# Nanobody substitutions against UPF0235 protein CVU57_23685

The target was UPF0235 protein CVU57_23685, from unclassified Deltaproteobacteria.

Target sequence: MAGKDGDTYRIKITAPPVEGKANHALIDYLSGILEVPKGNVQIVSGESSRMKTLRIAGRSLKEIHERLDAAML

Starting nanobody, numbered sequentially along the chain: QVQLVESGGGLVQAGGSLRLSCAASGRTISTYMVGWFRQAPGKERDIVAAIKRNDGRTYYADSVKGRFTISRDNAKNTVYLQMNSLKPEDTAVYYCNAIRYDRRRFELDNSWGQGTQVTVSS

Predicted starting complex, target first:
Amino acid sequence: MAGKDGDTYRIKITAPPVEGKANHALIDYLSGILEVPKGNVQIVSGESSRMKTLRIAGRSLKEIHERLDAAML
Amino acid sequence: QVQLVESGGGLVQAGGSLRLSCAASGRTISTYMVGWFRQAPGKERDIVAAIKRNDGRTYYADSVKGRFTISRDNAKNTVYLQMNSLKPEDTAVYYCNAIRYDRRRFELDNSWGQGTQVTVSS
Repeated sequence: MAGKDGDTYRIKITAPPVEGKANHALIDYLSGILEVPKGNVQIVSGESSRMKTLRIAGRSLKEIHERLDAAML
Repeated sequence: QVQLVESGGGLVQAGGSLRLSCAASGRTISTYMVGWFRQAPGKERDIVAAIKRNDGRTYYADSVKGRFTISRDNAKNTVYLQMNSLKPEDTAVYYCNAIRYDRRRFELDNSWGQGTQVTVSS
């Protein structure tokens, strides 16, 4: 788990190495799952070209876990 | 990490059909939520259809409902997109996406294929 920054949380995500358009599609998709505005989900610099950090605001950590589990189970 | 290879794209006349395949390797595709996305020149990449893991619930974008069908063959580790009644507006590069939440690591395991071109001529 990447950490907390105010009421925002960070998680690691793999991403394709070559395109910002794939990132926009992921933001749209994930914001829907989390039920937060698109502006509350950002993909930011990560540990490598293939591992990025997802910054999420507007939900508690417990809610983020529950929504991601439910949507993908 | 799962590797995805799309195939089945090509040139087809309006009204025609194509079946896209997304073959997975390295991991079992049924443990992922799998989606088909498409990107036309100068446009954003938009979701077309998705299939959830285990229970197989599906989602379709309004523009493709009734014409496209997503399915999964677990024995072949492959997800398909059957595209019928194709229109010129369906012209795009089609991408397969697999995403899985690893709760223990607090990570999203996300992978894209390389894409396959679909061109629908009038």

Every structure and binding effect described here was predicted by computation, and none was measured.

## Tyr101→Leu and Phe106→Leu

The first candidate, with Tyr101→Leu and Phe106→Leu in the nanobody's CDR3, underperformed the starting design by a wide margin in silico. Tyr101 had lain against His65, Leu68 and Asp69 on a target helix, hydrogen-bonding to His65, while Phe106 touched the target's Met1, Ile11, Leu61 and His65. Without these rings, no reliable complex emerged. The starting design remained the reference, the best so far, on which each candidate was built.

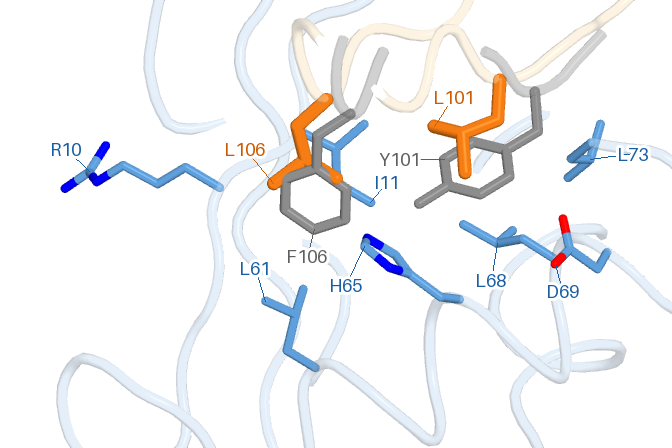
Tyr101→Leu and Phe106→Leu near target Ile11, Leu61 and His65, with old side chains gray, new ones orange and target residues blue. The close-ups each come from a single predicted structure, whose polar contacts are dashed; the text follows the consensus of the predictions, so the two can differ.

## Tyr101→Ile

On its own, Tyr101→Ile underperformed in silico. The binding arrangement was uncertain, but isoleucine has neither tyrosine's broad face nor its hydroxyl, suggesting that this target helix needed more than a hydrophobic partner.

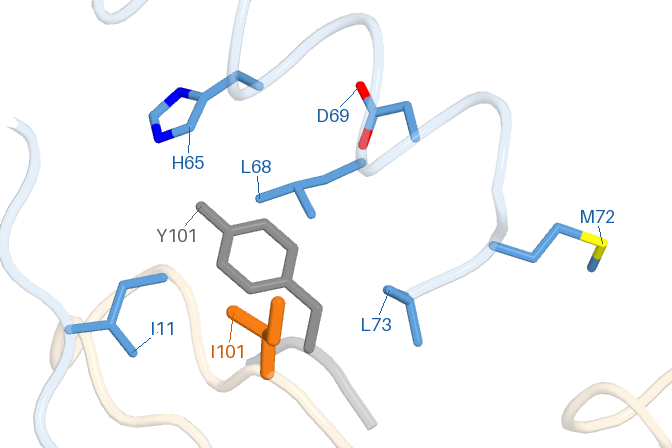
Tyr101→Ile beside target His65, Leu68 and Asp69.

## Tyr101→Thr and Ser111→Pro

With Tyr101→Thr and Ser111→Pro, the candidate heavily underperformed in silico and could not be placed confidently. Threonine offered a hydroxyl, but with far less reach than tyrosine. Ser111 had no lasting target contact, although proline could have constrained the end of CDR3.

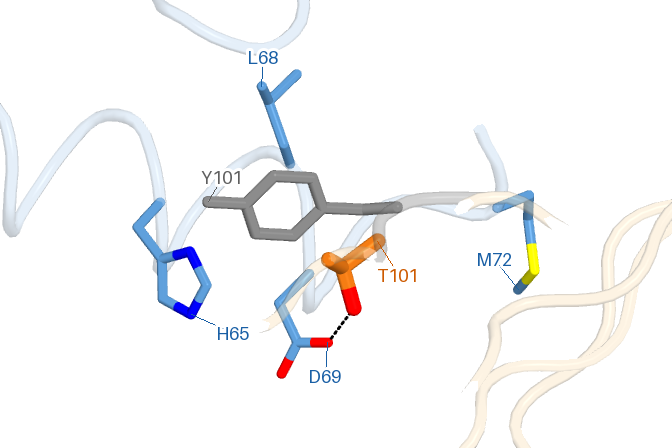
Tyr101→Thr beside target His65, Leu68 and Asp69.

## Lys52→Asn, Tyr101→Arg and Leu108→Arg

Combining Lys52→Asn, Tyr101→Arg and Leu108→Arg produced a candidate that greatly underperformed in silico, with no dependable pose. In CDR2, Lys52 had rested on the target's Ala71. Leu108 had nestled among target Ile11, Ile13, Leu30 and Met72, its backbone hydrogen-bonded to Lys12 and Thr14. A charge would probably sit poorly in that hydrophobic patch, but Tyr101 was lost too.

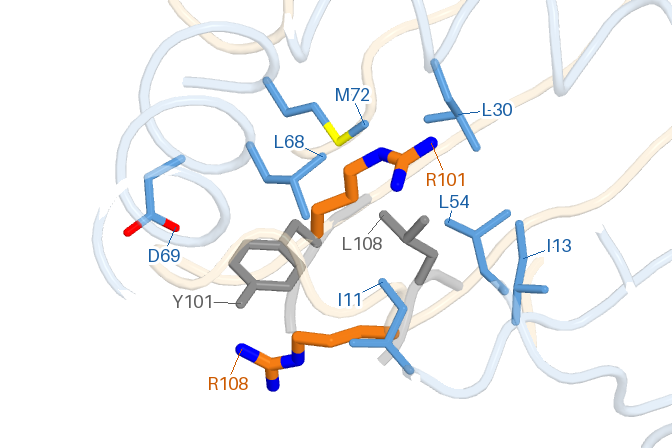
Leu108→Arg and Tyr101→Arg, laid onto the reference pose, near target Ile11, Ile13, Leu30 and Leu68.

## Tyr101→Trp, Arg103→Thr and Asn110→Asp

Tyr101→Trp, Arg103→Thr and Asn110→Asp together also underperformed sharply in silico, leaving the pose unresolved. Threonine could not reproduce Arg103's salt bridge to the target's Asp69. Aspartate lacked the side-chain donor with which Asn110 had apparently bonded to the backbone of target Thr14. Tryptophan's own effect could not be separated from these changes.

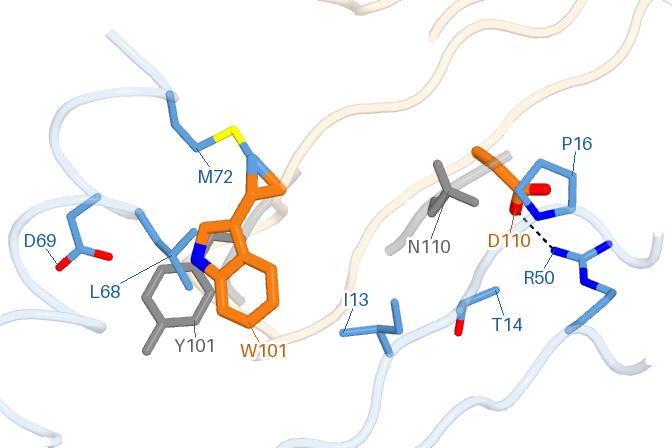
Tyr101→Trp and Asn110→Asp near target Thr14, Leu68 and Asp69.

## Phe106→Ile

Phe106→Ile roughly matched the reference in silico and was not kept. Isoleucine still touched the target's Ile11 and His65, while letting go of Met1 and Leu61. An aromatic ring evidently was dispensable here, at least in this background.

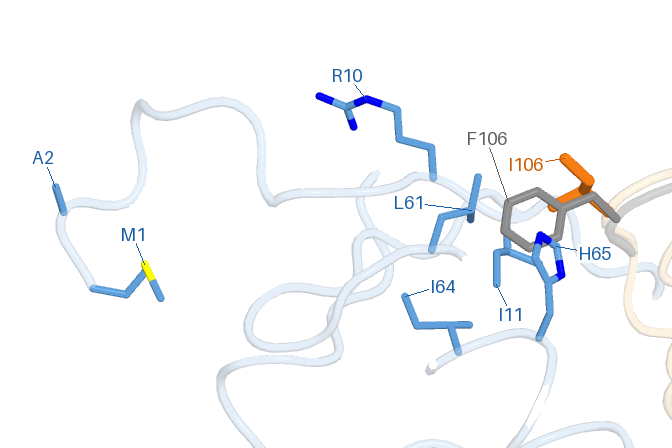
Phe106→Ile among target Met1, Ile11, Leu61 and His65.

## Asp109→Glu and Asn110→Thr

The CDR3 pair Asp109→Glu and Asn110→Thr far outperformed the reference in silico and replaced it. Position 109 only grazed the target's Thr14, before and after. Thr110 kept contact with target Ile13, exchanged Leu26 for Ala15, and bonded to Thr14 backbone to backbone.

Elsewhere, the nanobody's Tyr101 reached target Ile11, Phe106 reached Tyr9, and Lys52 bonded to the backbone of Ala70, although Trp112 left Pro16. A smaller residue at 110 may have let CDR3 settle along the target's strand, but neither substitution was tested alone.

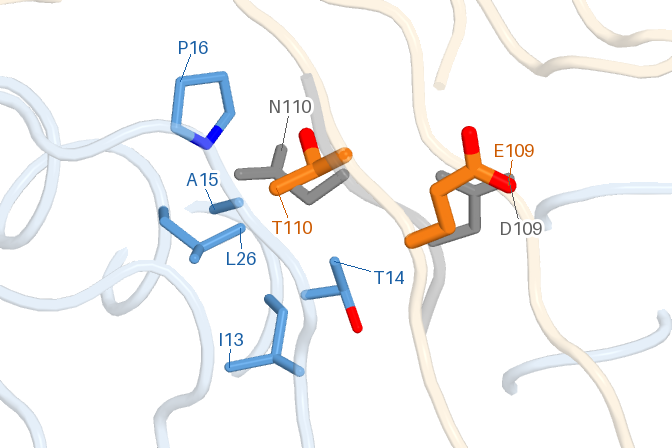
Asn110→Thr and Asp109→Glu beside target Ile13, Thr14 and Ala15.

## Phe106→Tyr

Phe106→Tyr underperformed the new reference in silico. Phenylalanine had been wedged between the target's strand residues Tyr9, Arg10 and Ile11 and helix residues Leu61, Ile64 and His65. Tyrosine retained only Leu61, and the nanobody's Tyr101 lost target Ile11. Since isoleucine had been tolerated, the added hydroxyl was probably too polar or too long for this groove.

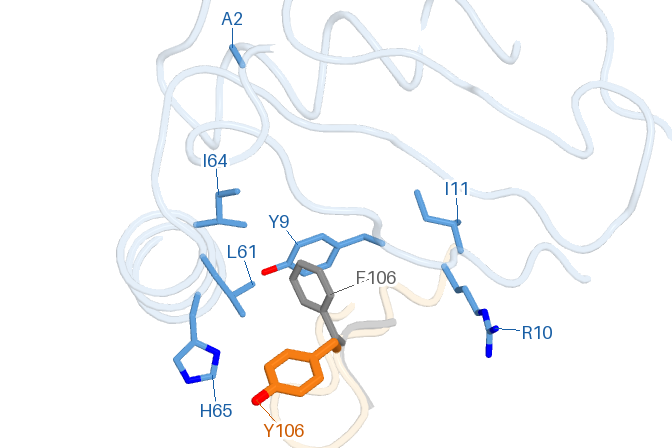
Phe106→Tyr near target Tyr9, Ile11, Leu61 and His65.

## Ile99→Met, Tyr101→Thr and Phe106→Leu

A candidate carrying Ile99→Met, Tyr101→Thr and Phe106→Leu underperformed severely in silico. In CDR3, Met99 added the target's Tyr29 to an existing contact with Met72. Thr101 touched Leu68 and hydrogen-bonded to Asp69, but abandoned Ile11 and His65. Leu106 kept Tyr9 and His65 and gained a backbone bond to Arg10, while losing Ile11, Leu61 and Ile64. The new bonds apparently could not repay the lost packing.

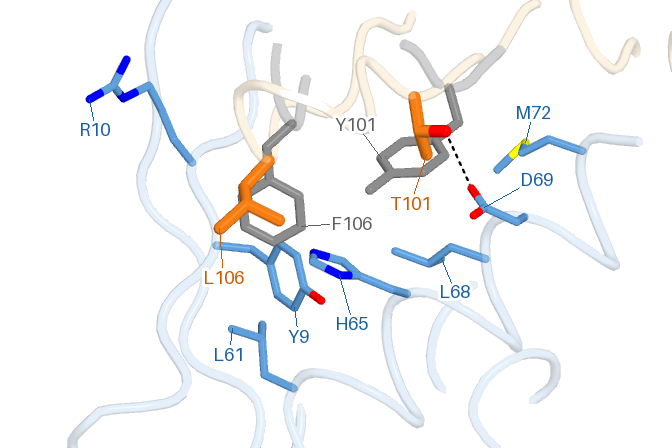
Phe106→Leu and Tyr101→Thr near target Tyr9, His65, Leu68 and Asp69.

## Phe106→Leu and Glu107→Lys

Pairing Phe106→Leu with Glu107→Lys led the candidate to underperform markedly in silico. Of phenylalanine's packing partners on the target, leucine held only His65, though it gained a backbone bond to Lys12. Lys107 lay against that same lysine, as glutamate had, now bringing a like charge. Lost packing, repulsion or both could have been responsible.

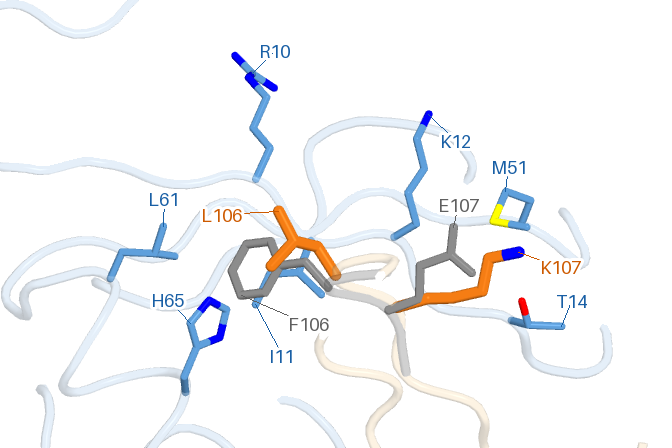
Phe106→Leu and Glu107→Lys near target Ile11, Lys12 and His65.

## Ile99→Leu

The single substitution Ile99→Leu outperformed the reference in silico and was carried forward. Isoleucine had touched only the target's Met72, whereas leucine also reached Tyr29. The nanobody's Tyr101 gained target Met72 and Thr110 gained Leu26, while Arg53 lost Leu73 and Leu108 lost Met72. Branching farther from the backbone plausibly fitted this hydrophobic surface better. Met99 had reached Tyr29 too, but its companion substitutions obscured any benefit.

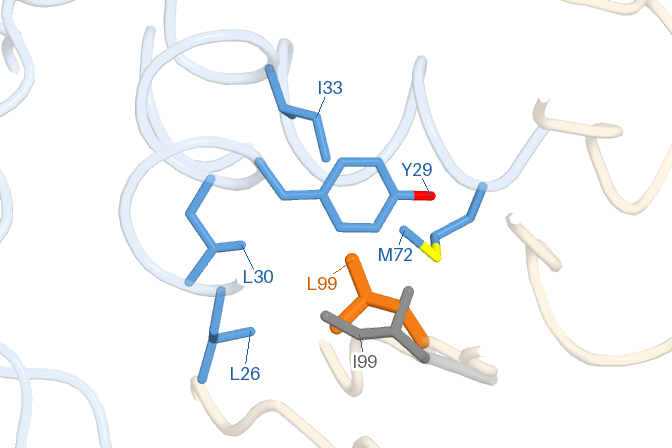
Ile99→Leu beside target Tyr29 and Met72.

## Glu107→Ser

Glu107→Ser performed on a par with the reference in silico and was set aside. Glutamate had only brushed the target's Ile11 and Lys12, and serine rested against Lys12. The negative charge seemed to contribute little.

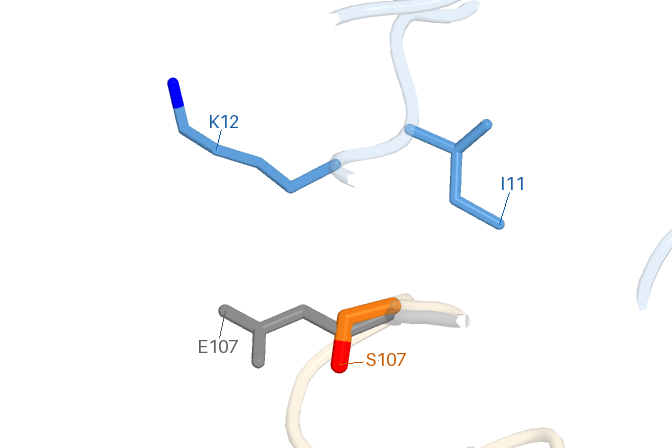
Glu107→Ser beside target Ile11 and Lys12.

## Phe106→Ile and Ser111→Pro

Together, Phe106→Ile and Ser111→Pro underperformed drastically in silico, yielding no trustworthy pose. Ser111 had merely skimmed the target's Pro16, yet proline could have distorted the neighboring backbone that paired with Thr14. Isoleucine's earlier neutrality cast suspicion on proline, although Phe106 now made broader contacts and may have become harder to replace.

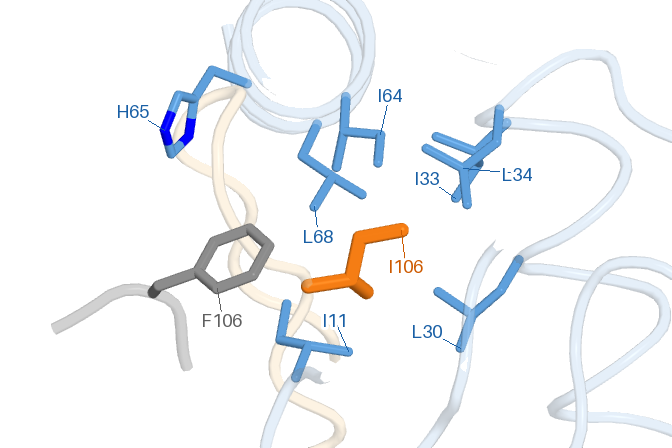
Phe106→Ile, laid onto the reference pose, near target Ile11, Ile64 and His65.

## Leu108→Val and Glu109→Thr

With Leu108→Val and Glu109→Thr, the nanobody underperformed in silico. Valine preserved the backbone bonds to the target's Lys12 and Thr14 and still touched Ile13, but no longer reached Ile11 or Leu30. Position 109 stayed peripheral. The nanobody's Thr110 also lost target Ile13, and Arg105 approached the like-charged Lys12, though Glu107 gained a bond to Thr14. An underfilled hydrophobic patch was a likely, but unproven, cause.

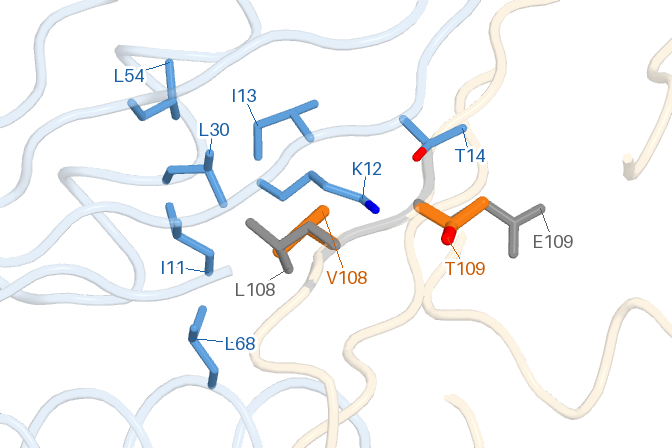
Leu108→Val and Glu109→Thr near target Ile11, Ile13, Thr14 and Leu30.

## Asn54→Ile, Tyr101→Thr and Glu107→Phe

The combination of Asn54→Ile, Tyr101→Thr and Glu107→Phe strongly underperformed in silico. Ile54 in CDR2 touched the target's Leu73 as asparagine had, and Phe107 leaned on Lys12. Thr101 kept only Leu68, surrendering Ile11, His65, Asp69 and Met72. The nanobody's Phe106 also slipped from target Tyr9 and Arg10, and Glu44 lost its salt bridge to Lys21. Removing tyrosine again looked costly, though it was not the only change.

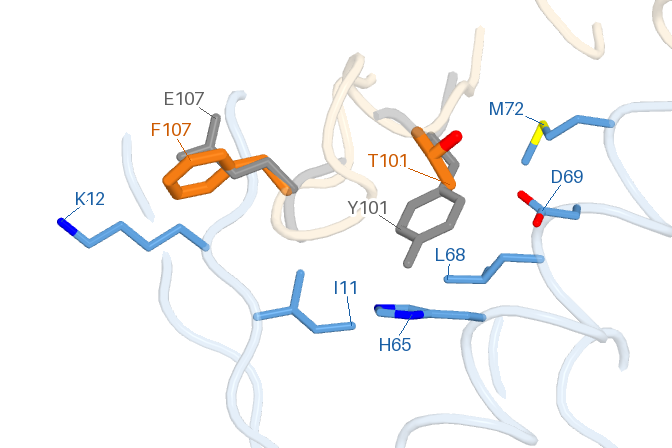
Tyr101→Thr and Glu107→Phe near target Lys12, His65 and Leu68.

## Thr31→Ala, Lys52→Gly and Thr110→Ala

Thr31→Ala, Lys52→Gly and Thr110→Ala jointly outperformed the reference in silico, and this candidate took its place. Position 31, in CDR1, had no persistent target contact in either form. Gly52 gave up lysine's bond to the target's Ala70 and only skirted Ala71, Met72 and Leu73. Ala110 retained the Thr14 backbone pairing and Leu26, but lost Ile13 and Ala15.

These losses did not explain the gain. Smaller side chains may have allowed a closer approach, but no single substitution could be credited.

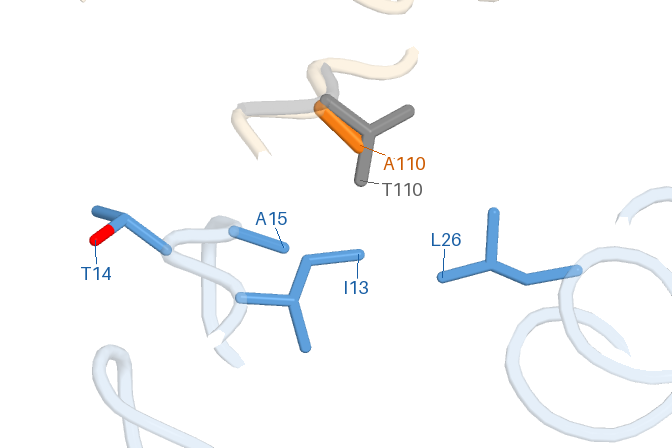
Thr110→Ala beside target Ile13, Thr14, Ala15 and Leu26.

## Met33→Trp and Arg103→Lys

Introducing Met33→Trp and Arg103→Lys gave a candidate that underperformed in silico. In CDR1, Trp33 kept methionine's contacts with the target's Tyr29, Ala71 and Met72, and added a hydrogen bond to Tyr29. Lys103 preserved the salt bridge to Asp69 but lost arginine's packing on His65. That loss, or tryptophan's bulk, may have outweighed the new bond.

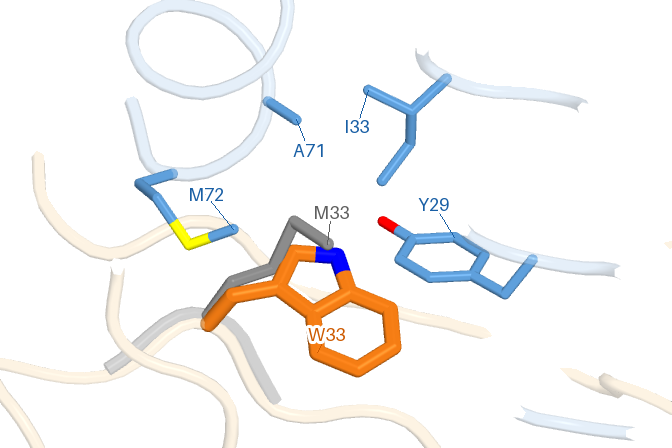
Met33→Trp near target Tyr29, Ala71 and Met72.

## The resulting design and the target's preferences

The best design carried Thr31→Ala, Lys52→Gly, Ile99→Leu, Asp109→Glu and Asn110→Ala, the last by way of threonine. It far outperformed the starting nanobody in silico, with a confidently predicted interface.

Final sequence: QVQLVESGGGLVQAGGSLRLSCAASGRTISAYMVGWFRQAPGKERDIVAAIGRNDGRTYYADSVKGRFTISRDNAKNTVYLQMNSLKPEDTAVYYCNALRYDRRRFELEASWGQGTQVTVSS

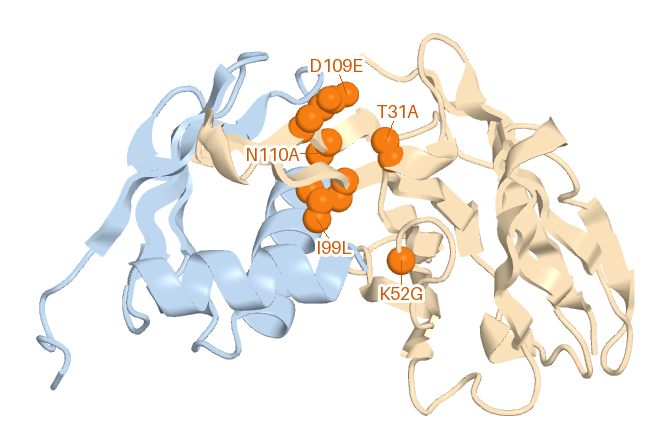
The final complex, with the target pale blue, the nanobody pale orange and side chains that differ from the start as orange spheres.

The predictions favored a CDR3 whose backbone paired with the target's Lys12 and Thr14 through positions 108 and 110, and whose side chains covered the adjoining hydrophobic surface. That meant leucine at 108 against target Ile11, Ile13 and Leu30, and leucine at 99 against Tyr29 and Met72. Tyrosine at 101 spanned target Ile11 and the helix from His65 to Met72, supported by Arg103's salt bridge to Asp69. Phenylalanine at 106 filled the groove between strand and helix, with isoleucine tolerated in the starting background.

Small residues at 52 and 110 appeared in the best design, though only as part of combined changes. Around this core, the nanobody's Met33, Phe37 and Ile47 covered target Tyr29, Glu44 paired with Lys21, and Trp112 lay on Val18, Ala22 and Ala25. The backbones of its Arg53 and Arg57 held the target's terminal Met72 and Leu73.

The predictions argued most directly against replacing Tyr101 or putting tyrosine at 106. Less certainly, since these substitutions came only in combinations, they disfavored leucine at 106, a shorter or charged side chain at 108, and proline at 111.